Interviewer: How does the starting nanobody sit on its target, a Vibrio diacylglycerol kinase family protein?

Target: MKKIRAILNGKKAGNPELRDAIMKMRDRGVDVQVRVTWESQDMPRLVKEAVTDGIERIVVAGGDGTVNEAASALIHIDHESRPELAIIPLGTANDFATAN

Starting nanobody: QVQLVESGGGLVQAGGSLRLSCAASGYTSSNYANGWYRQAPGKERELVAGILSGSGSTYYADSVKGRFTISRDNAKNTVYLQMNSLKPEDTAVYYCAAIDLDRDLELYWGQGTQVTVSS

A model of the two together, with the target as the first chain:
Amino acid sequence: MKKIRAILNGKKAGNPELRDAIMKMRDRGVDVQVRVTWESQDMPRLVKEAVTDGIERIVVAGGDGTVNEAASALIHIDHESRPELAIIPLGTANDFATAN
Amino acid sequence: QVQLVESGGGLVQAGGSLRLSCAASGYTSSNYANGWYRQAPGKERELVAGILSGSGSTYYADSVKGRFTISRDNAKNTVYLQMNSLKPEDTAVYYCAAIDLDRDLELYWGQGTQVTVSS
Repeated sequence: MKKIRAILNGKKAGNPELRDAIMKMRDRGVDVQVRVTWESQDMPRLVKEAVTDGIERIVVAGGDGTVNEAASALIHIDHESRPELAIIPLGTANDFATAN
Repeated sequence: QVQLVESGGGLVQAGGSLRLSCAASGYTSSNYANGWYRQAPGKERELVAGILSGSGSTYYADSVKGRFTISRDNAKNTVYLQMNSLKPEDTAVYYCAAIDLDRDLELYWGQGTQVTVSS
């Protein structure tokens, strides 16, 4: 079973497009474990948590800022232990604020 | 299915305080995010505060920082919003929201509770 750590911007966590992407991966048997951020300092902590948990692939959802935060946190991890980084592109929207 | 019930709204004078409660049921995991939103007439619903079940990490919109505090009582499965130093511009319907991160990633809403701040 593949394991993926998905790190989401908490303000975007209710995005239907994101939910559909993650649930599609879970339906295919991928173990997608979700974490969220509120602030930029959350990303280094969550990346370290993923390394400690033996996660080999981190998937981020968000804009360029979220991607840059994840990449910056990863360069501080030893190459042998460093998870791969992938991106789920999202549309713009007031996802968590307007999803009703 | 997650169900959220807000309480604690009402009429209060500017400078006063209110504490909103959101009783939750139907979570199947311990990994979820809670938020308080508000919507004033003619405006979009906005996130004012959020909290993560695991780390307890919190978020506040700039308009409420230092005045509002979100907290969670895990034993009661209840989320609170303590609102201090209330202003007329805080007048809105306040909604509790939740997302279960380990289950279905669905965004669930309460029915809302009215907060009215008079000058």

Designer: CDR2 lies against target Trp38, CDR1 hydrogen-bonds to the strand at target Val34, and CDR3 spans that strand and the helix bearing target Arg19 and Arg26. These structures and binding effects are computed, so experiments might disagree. Numbering is sequential along each chain.

Interviewer: What do G50V, Y59Q and D104I do?

Designer: They are predicted to weaken binding greatly, leaving no reliable pose. Binder Tyr59 originally rests against target Lys11 and Trp38, and glutamine may not replace its aromatic surface, though the substitutions' effects cannot be separated.

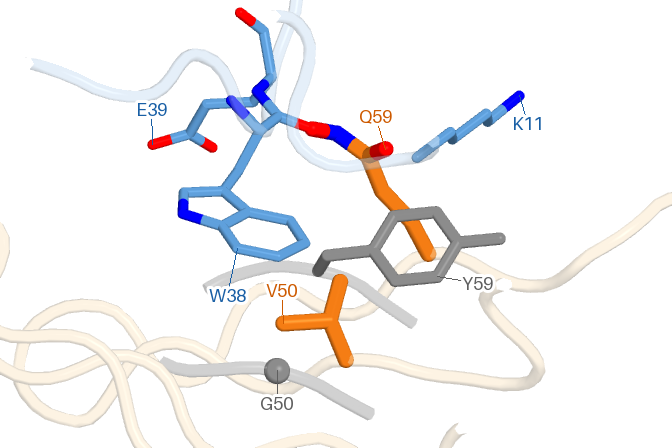
Y59Q and G50V near target Lys11, Trp38 and Glu39, with old side chains gray, new ones orange and target residues blue. Only one of the repeated predictions is pictured each time, with dashes for its possible hydrogen bonds; a bond that most other predictions lack is treated as absent in the text.

Interviewer: And L52G, S57K and L101G?

Designer: Predicted binding weakens sharply, with no dependable placement. The binder's two leucines cover target Val34, Val36 and Trp38, so glycines probably leave that hydrophobic patch exposed.

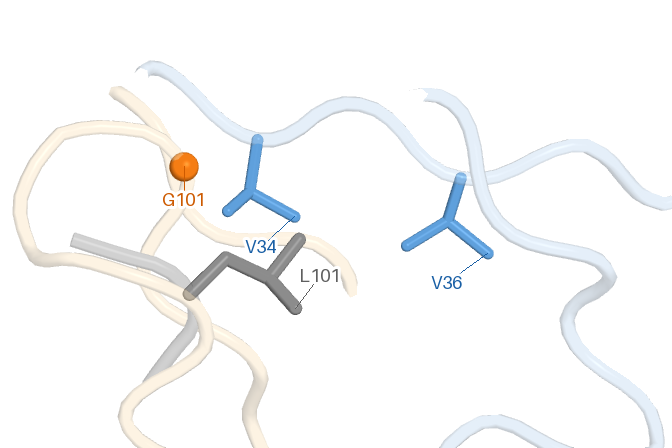
L101G beside target Val34 and Val36.

Interviewer: What about G50W, L101F and R103E?

Designer: This candidate is expected to bind far more weakly, and its position is uncertain. Binder Gly50 grazes target Trp38, where a bulky ring may not fit. Glutamate could in principle retain binder Arg103's backbone hydrogen bond to target Arg26.

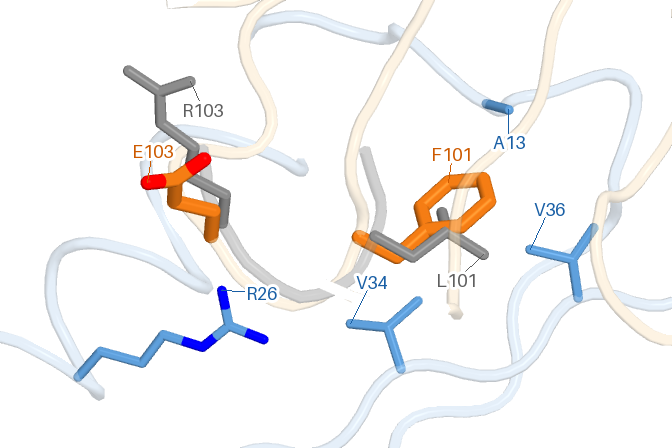
L101F and R103E with target Ala13, Arg26, Val34 and Val36.

Interviewer: How do N31V, G50M and L52M fare?

Designer: They weaken modelled binding greatly, and no clear pose emerges. Binder Asn31 hydrogen-bonds to the backbone of target Val34, which valine's side chain cannot do, and the methionines might crowd target Trp38.

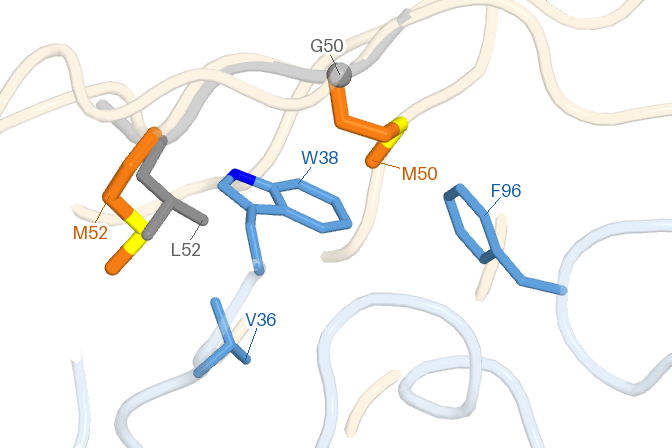
L52M and G50M laid onto the template's pose, near target Val36, Trp38 and Phe96.

Interviewer: Take N34F, L52M and R103W.

Designer: They are predicted to weaken binding. Binder Asn34 and Leu52 both border target Trp38, so reshaping them may disturb that fit, but the new contacts are unresolved.

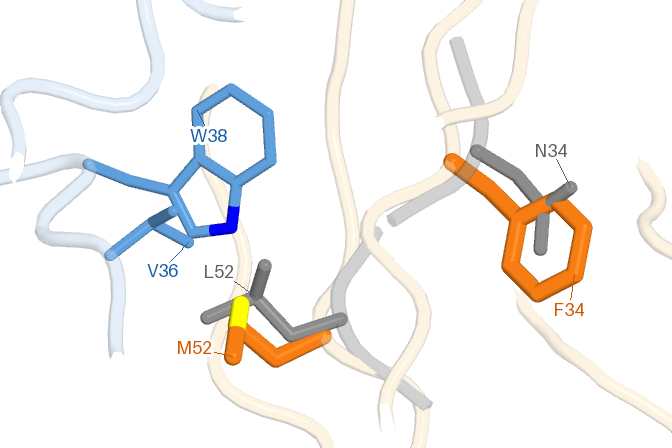
L52M and N34F beside target Val36 and Trp38.

Interviewer: And L52M with S55F and D102A?

Designer: Computed binding weakens, without a trustworthy pose. Binder Ser55 and Asp102 make only marginal contact beforehand. Methionine at binder position 52 is again a suspect, but is not isolated.

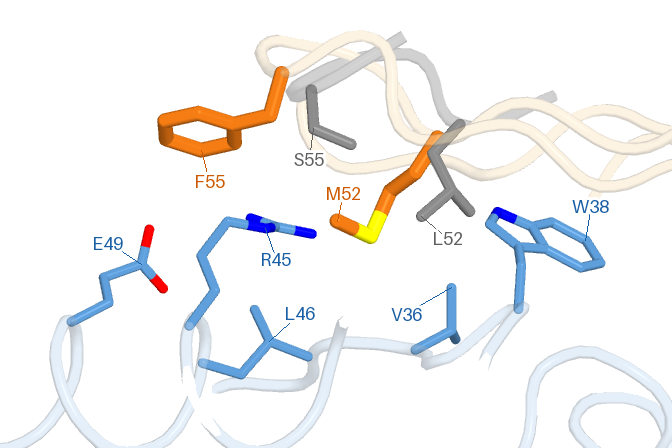
L52M and S55F near target Val36, Trp38 and Arg45.

Interviewer: What does I51A do?

Designer: It is predicted to strengthen binding, and this candidate becomes the template. Either residue at this CDR2 position only brushes target Trp38. Binder Leu47 now meets that ring while binder Ser57 loses its backbone hydrogen bond to it, suggesting the smaller side chain lets the loop resettle.

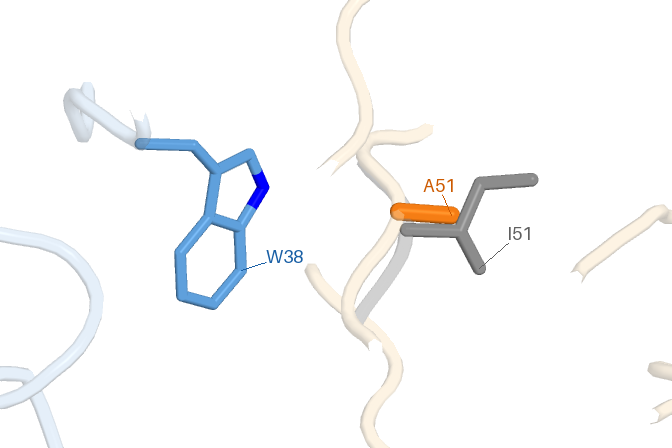
I51A beside target Trp38.

Interviewer: What about G50M, L101I and L107F?

Designer: Expected binding drops steeply, with no settled pose. Methionine again adds bulk near target Trp38, and isoleucine's branching may fit target Val34 and Val36 less well than leucine's.

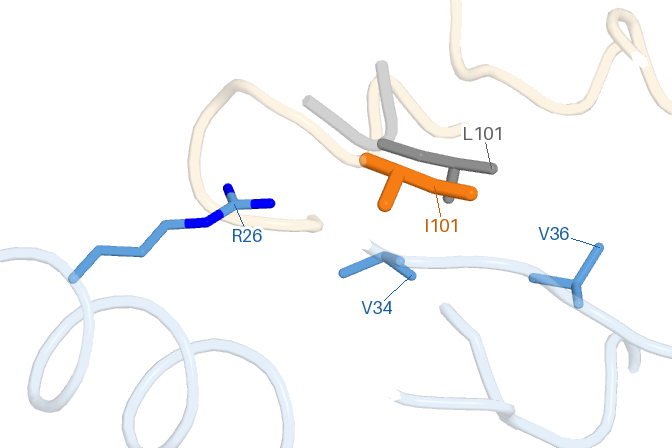
L101I laid onto the template's pose, with target Arg26, Val34 and Val36.

Interviewer: And S55Y, Y59L and R103Y?

Designer: The prediction is weaker binding. Binder Tyr55 gains contact with target Arg45, and binder Tyr103 keeps the backbone bond to target Arg26. However, binder Leu59 retains target Trp38 while losing target Lys11, which may outweigh the gain.

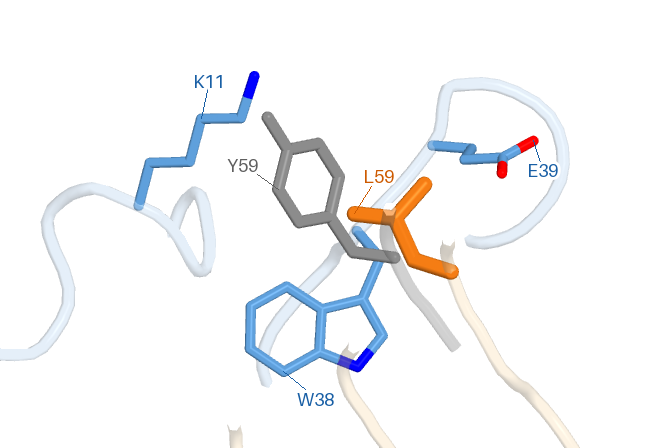
Y59L with target Lys11, Trp38 and Glu39.

Interviewer: How about A33Y, N34T and D104N?

Designer: Together they are predicted to weaken binding greatly, and placement becomes unreliable. Binder Ala33 sits at the edge of target Trp38, where tyrosine may be too large.

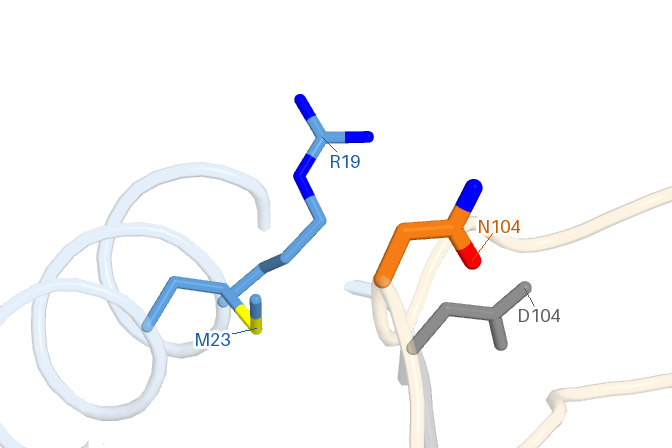
D104N near target Arg19 and Met23.

Interviewer: What happens with I99V?

Designer: Predicted binding is essentially unchanged, so the template stays. Both side chains rest against target Ala13, suggesting isoleucine's extra carbon adds little at this CDR3 position.

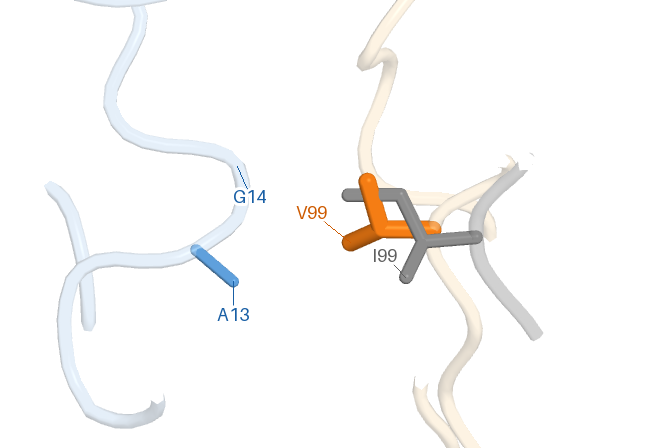
I99V beside target Ala13 and Gly14.

Interviewer: Consider L52R, D102E and E106R.

Designer: Modelled binding is much weaker, with no credible pose. Arginine at binder position 52 brings a long, charged chain to hydrophobic target Val36 and Trp38. Binder Glu106's salt bridge to target Arg19 is also removed, but neither change can be singled out.

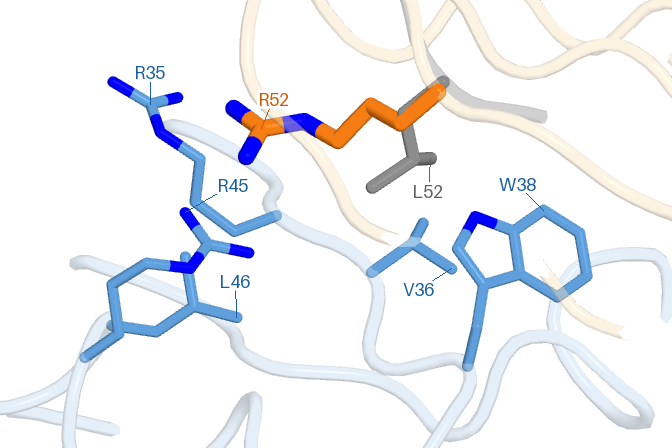
L52R near target Val36, Trp38 and Arg45.

Interviewer: And G50S, L101M and R103K?

Designer: A large loss of binding is predicted, and the arrangement is uncertain. These substitutions are chemically mild, so binder Gly50 near target Trp38, or binder Leu101 on the target strand, may need a precise shape.

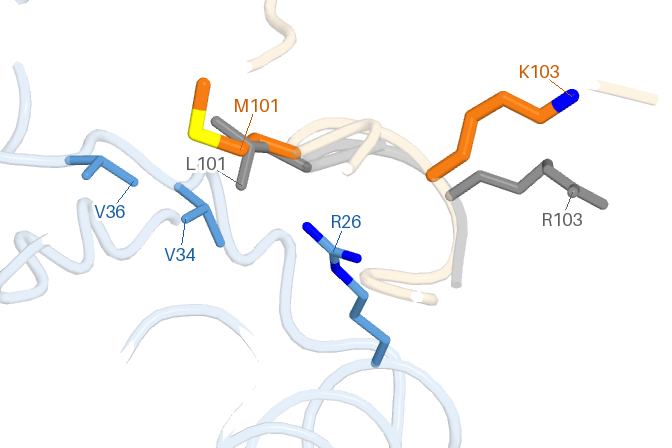
L101M and R103K with target Arg26, Val34 and Val36.

Interviewer: What about L52S, E106R and L107R?

Designer: They are predicted to strengthen binding greatly, and all enter the template. Binder Ser52 only skims target Val36 and Trp38, and binder Arg107 trades leucine's contact with target Gly14 for glancing ones along target Gly10 to Gly14. Binder Arg106 lies against target Arg19, with like charges replacing the salt bridge. These contacts do not explain the gain.

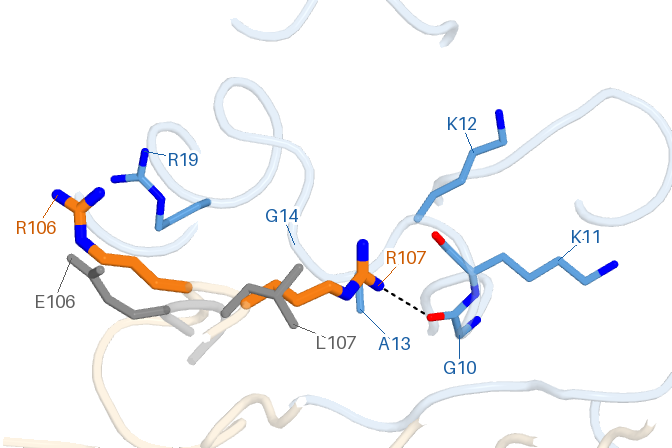
L107R and E106R with target Gly10 through Gly14 and Arg19.

Interviewer: How does D104E fare?

Designer: It weakens computed binding. Binder Asp104 grazes target Arg19 and Met23, whereas glutamate gains a backbone hydrogen bond to that arginine, and binder Arg106's close like-charge pairing disappears. Both look favorable, leaving the loss unexplained.

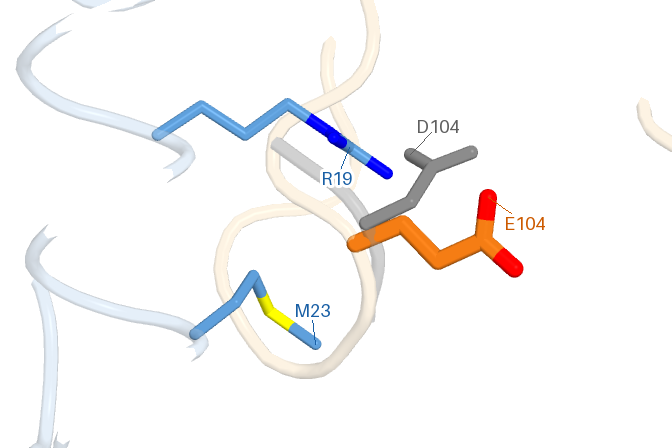
D104E near target Arg19 and Met23.

Interviewer: And S52I, T58N and D104K?

Designer: Binding is expected to weaken severely, with no convincing pose. Isoleucine restores bulk beside target Trp38, and lysine adds positive charge near target Arg19; either could contribute.

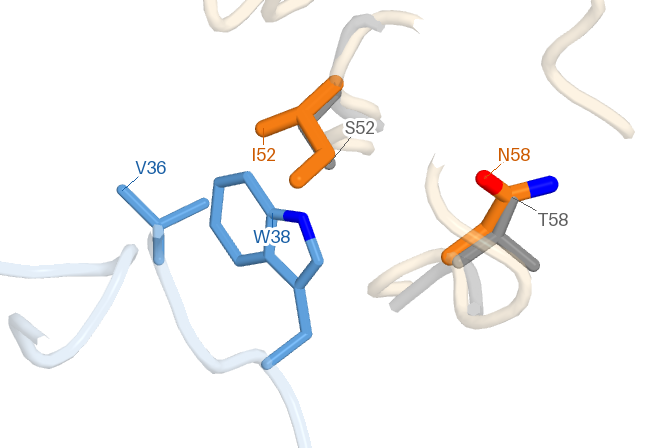
S52I and T58N beside target Val36 and Trp38.

Interviewer: What does S52G do?

Designer: It is predicted to weaken binding. Glycine, like serine, only skims target Val36 and Trp38. Serine's hydroxyl or its lower backbone flexibility may therefore matter.

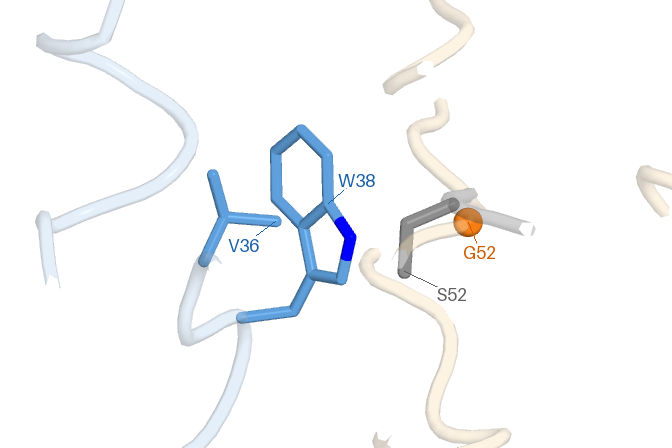
S52G beside target Val36 and Trp38.

Interviewer: Take A33V, G56S and R107L.

Designer: They strengthen predicted binding and are carried into the template. In CDR1, Val33 nestles against target Val36 and Trp38, which alanine scarcely reaches. Binder Ser56 has no steady contact and the restored Leu107 only brushes target Gly14, so valine's hydrophobic fit is a plausible cause, though not isolated.

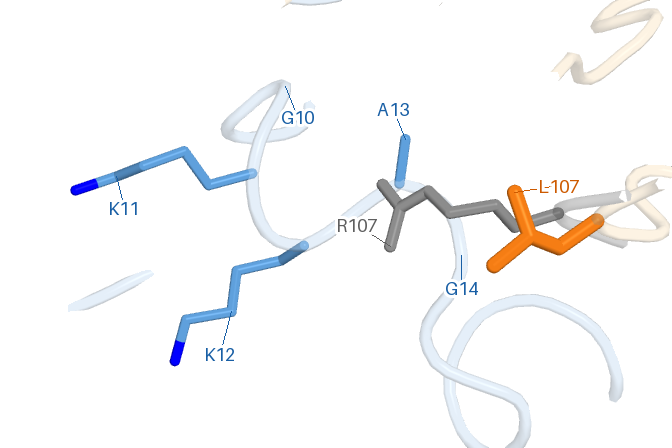
R107L along target Gly10 through Gly14.

Interviewer: What about S57D, Y59P and L105F?

Designer: Modelled binding weakens greatly. Binder Ser57 hydrogen-bonds to target Asp42, whereas aspartate puts a like charge there. Binder Pro59 loses target Lys11, and binder Ser55 loses its hydrogen bond to target Arg45. Binder Phe105 additionally reaches target Leu8 and Leu18, apparently without compensating.

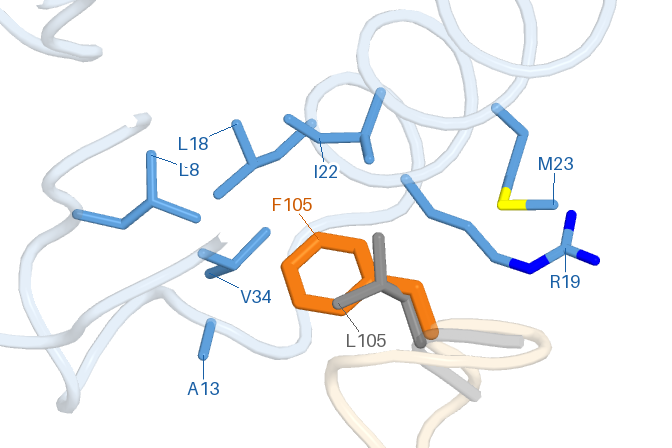
L105F among target Leu8, Leu18, Arg19, Ile22 and Val34.

Interviewer: Which candidate is best overall?

Designer: The template carrying A33V, I51A, L52S, G56S and E106R. It is predicted to bind far more strongly than the start, with a confidently modelled interface.

Final nanobody: QVQLVESGGGLVQAGGSLRLSCAASGYTSSNYVNGWYRQAPGKERELVAGASSGSSSTYYADSVKGRFTISRDNAKNTVYLQMNSLKPEDTAVYYCAAIDLDRDLRLYWGQGTQVTVSS

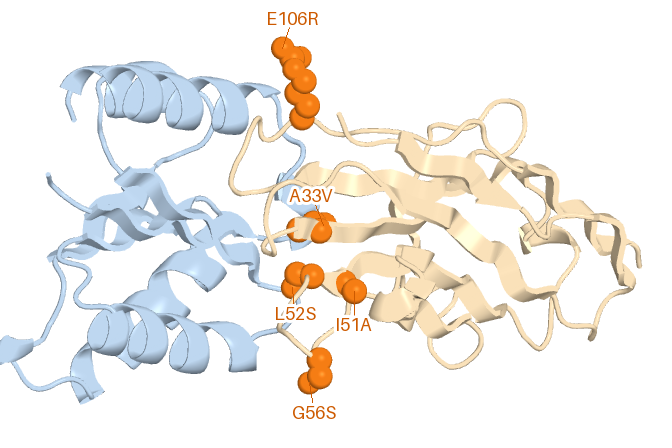
The final complex, with the target pale blue, the binder pale orange and side chains differing from the start as orange spheres.

Interviewer: What does this target want from a binder?

Designer: The predictions favor a close, uncrowded fit around target Val36 and Trp38: compact hydrophobic Val33, small Ala51, Ser52 hydrogen-bonding to the tryptophan, and aromatic Tyr59 reaching across to target Lys11. Small polar binder residues Ser55 and Ser57 bond to target Arg45 and Asp42, while binder Asn31 holds the backbone of target Val34.

In CDR3, they favor leucines at 101 and 105 over the target's hydrophobic strand and helix, isoleucine or valine at 99, and backbone hydrogen bonds to target Arg19 and Arg26. A salt bridge from binder position 106 appears dispensable.

They disfavor glycine at binder position 52 and glutamate at 104. On the less certain evidence of combined substitutions, they also discourage replacing binder Gly50, Tyr59 or Leu101, putting large side chains at 33 or 52, or placing negative charge beside target Asp42.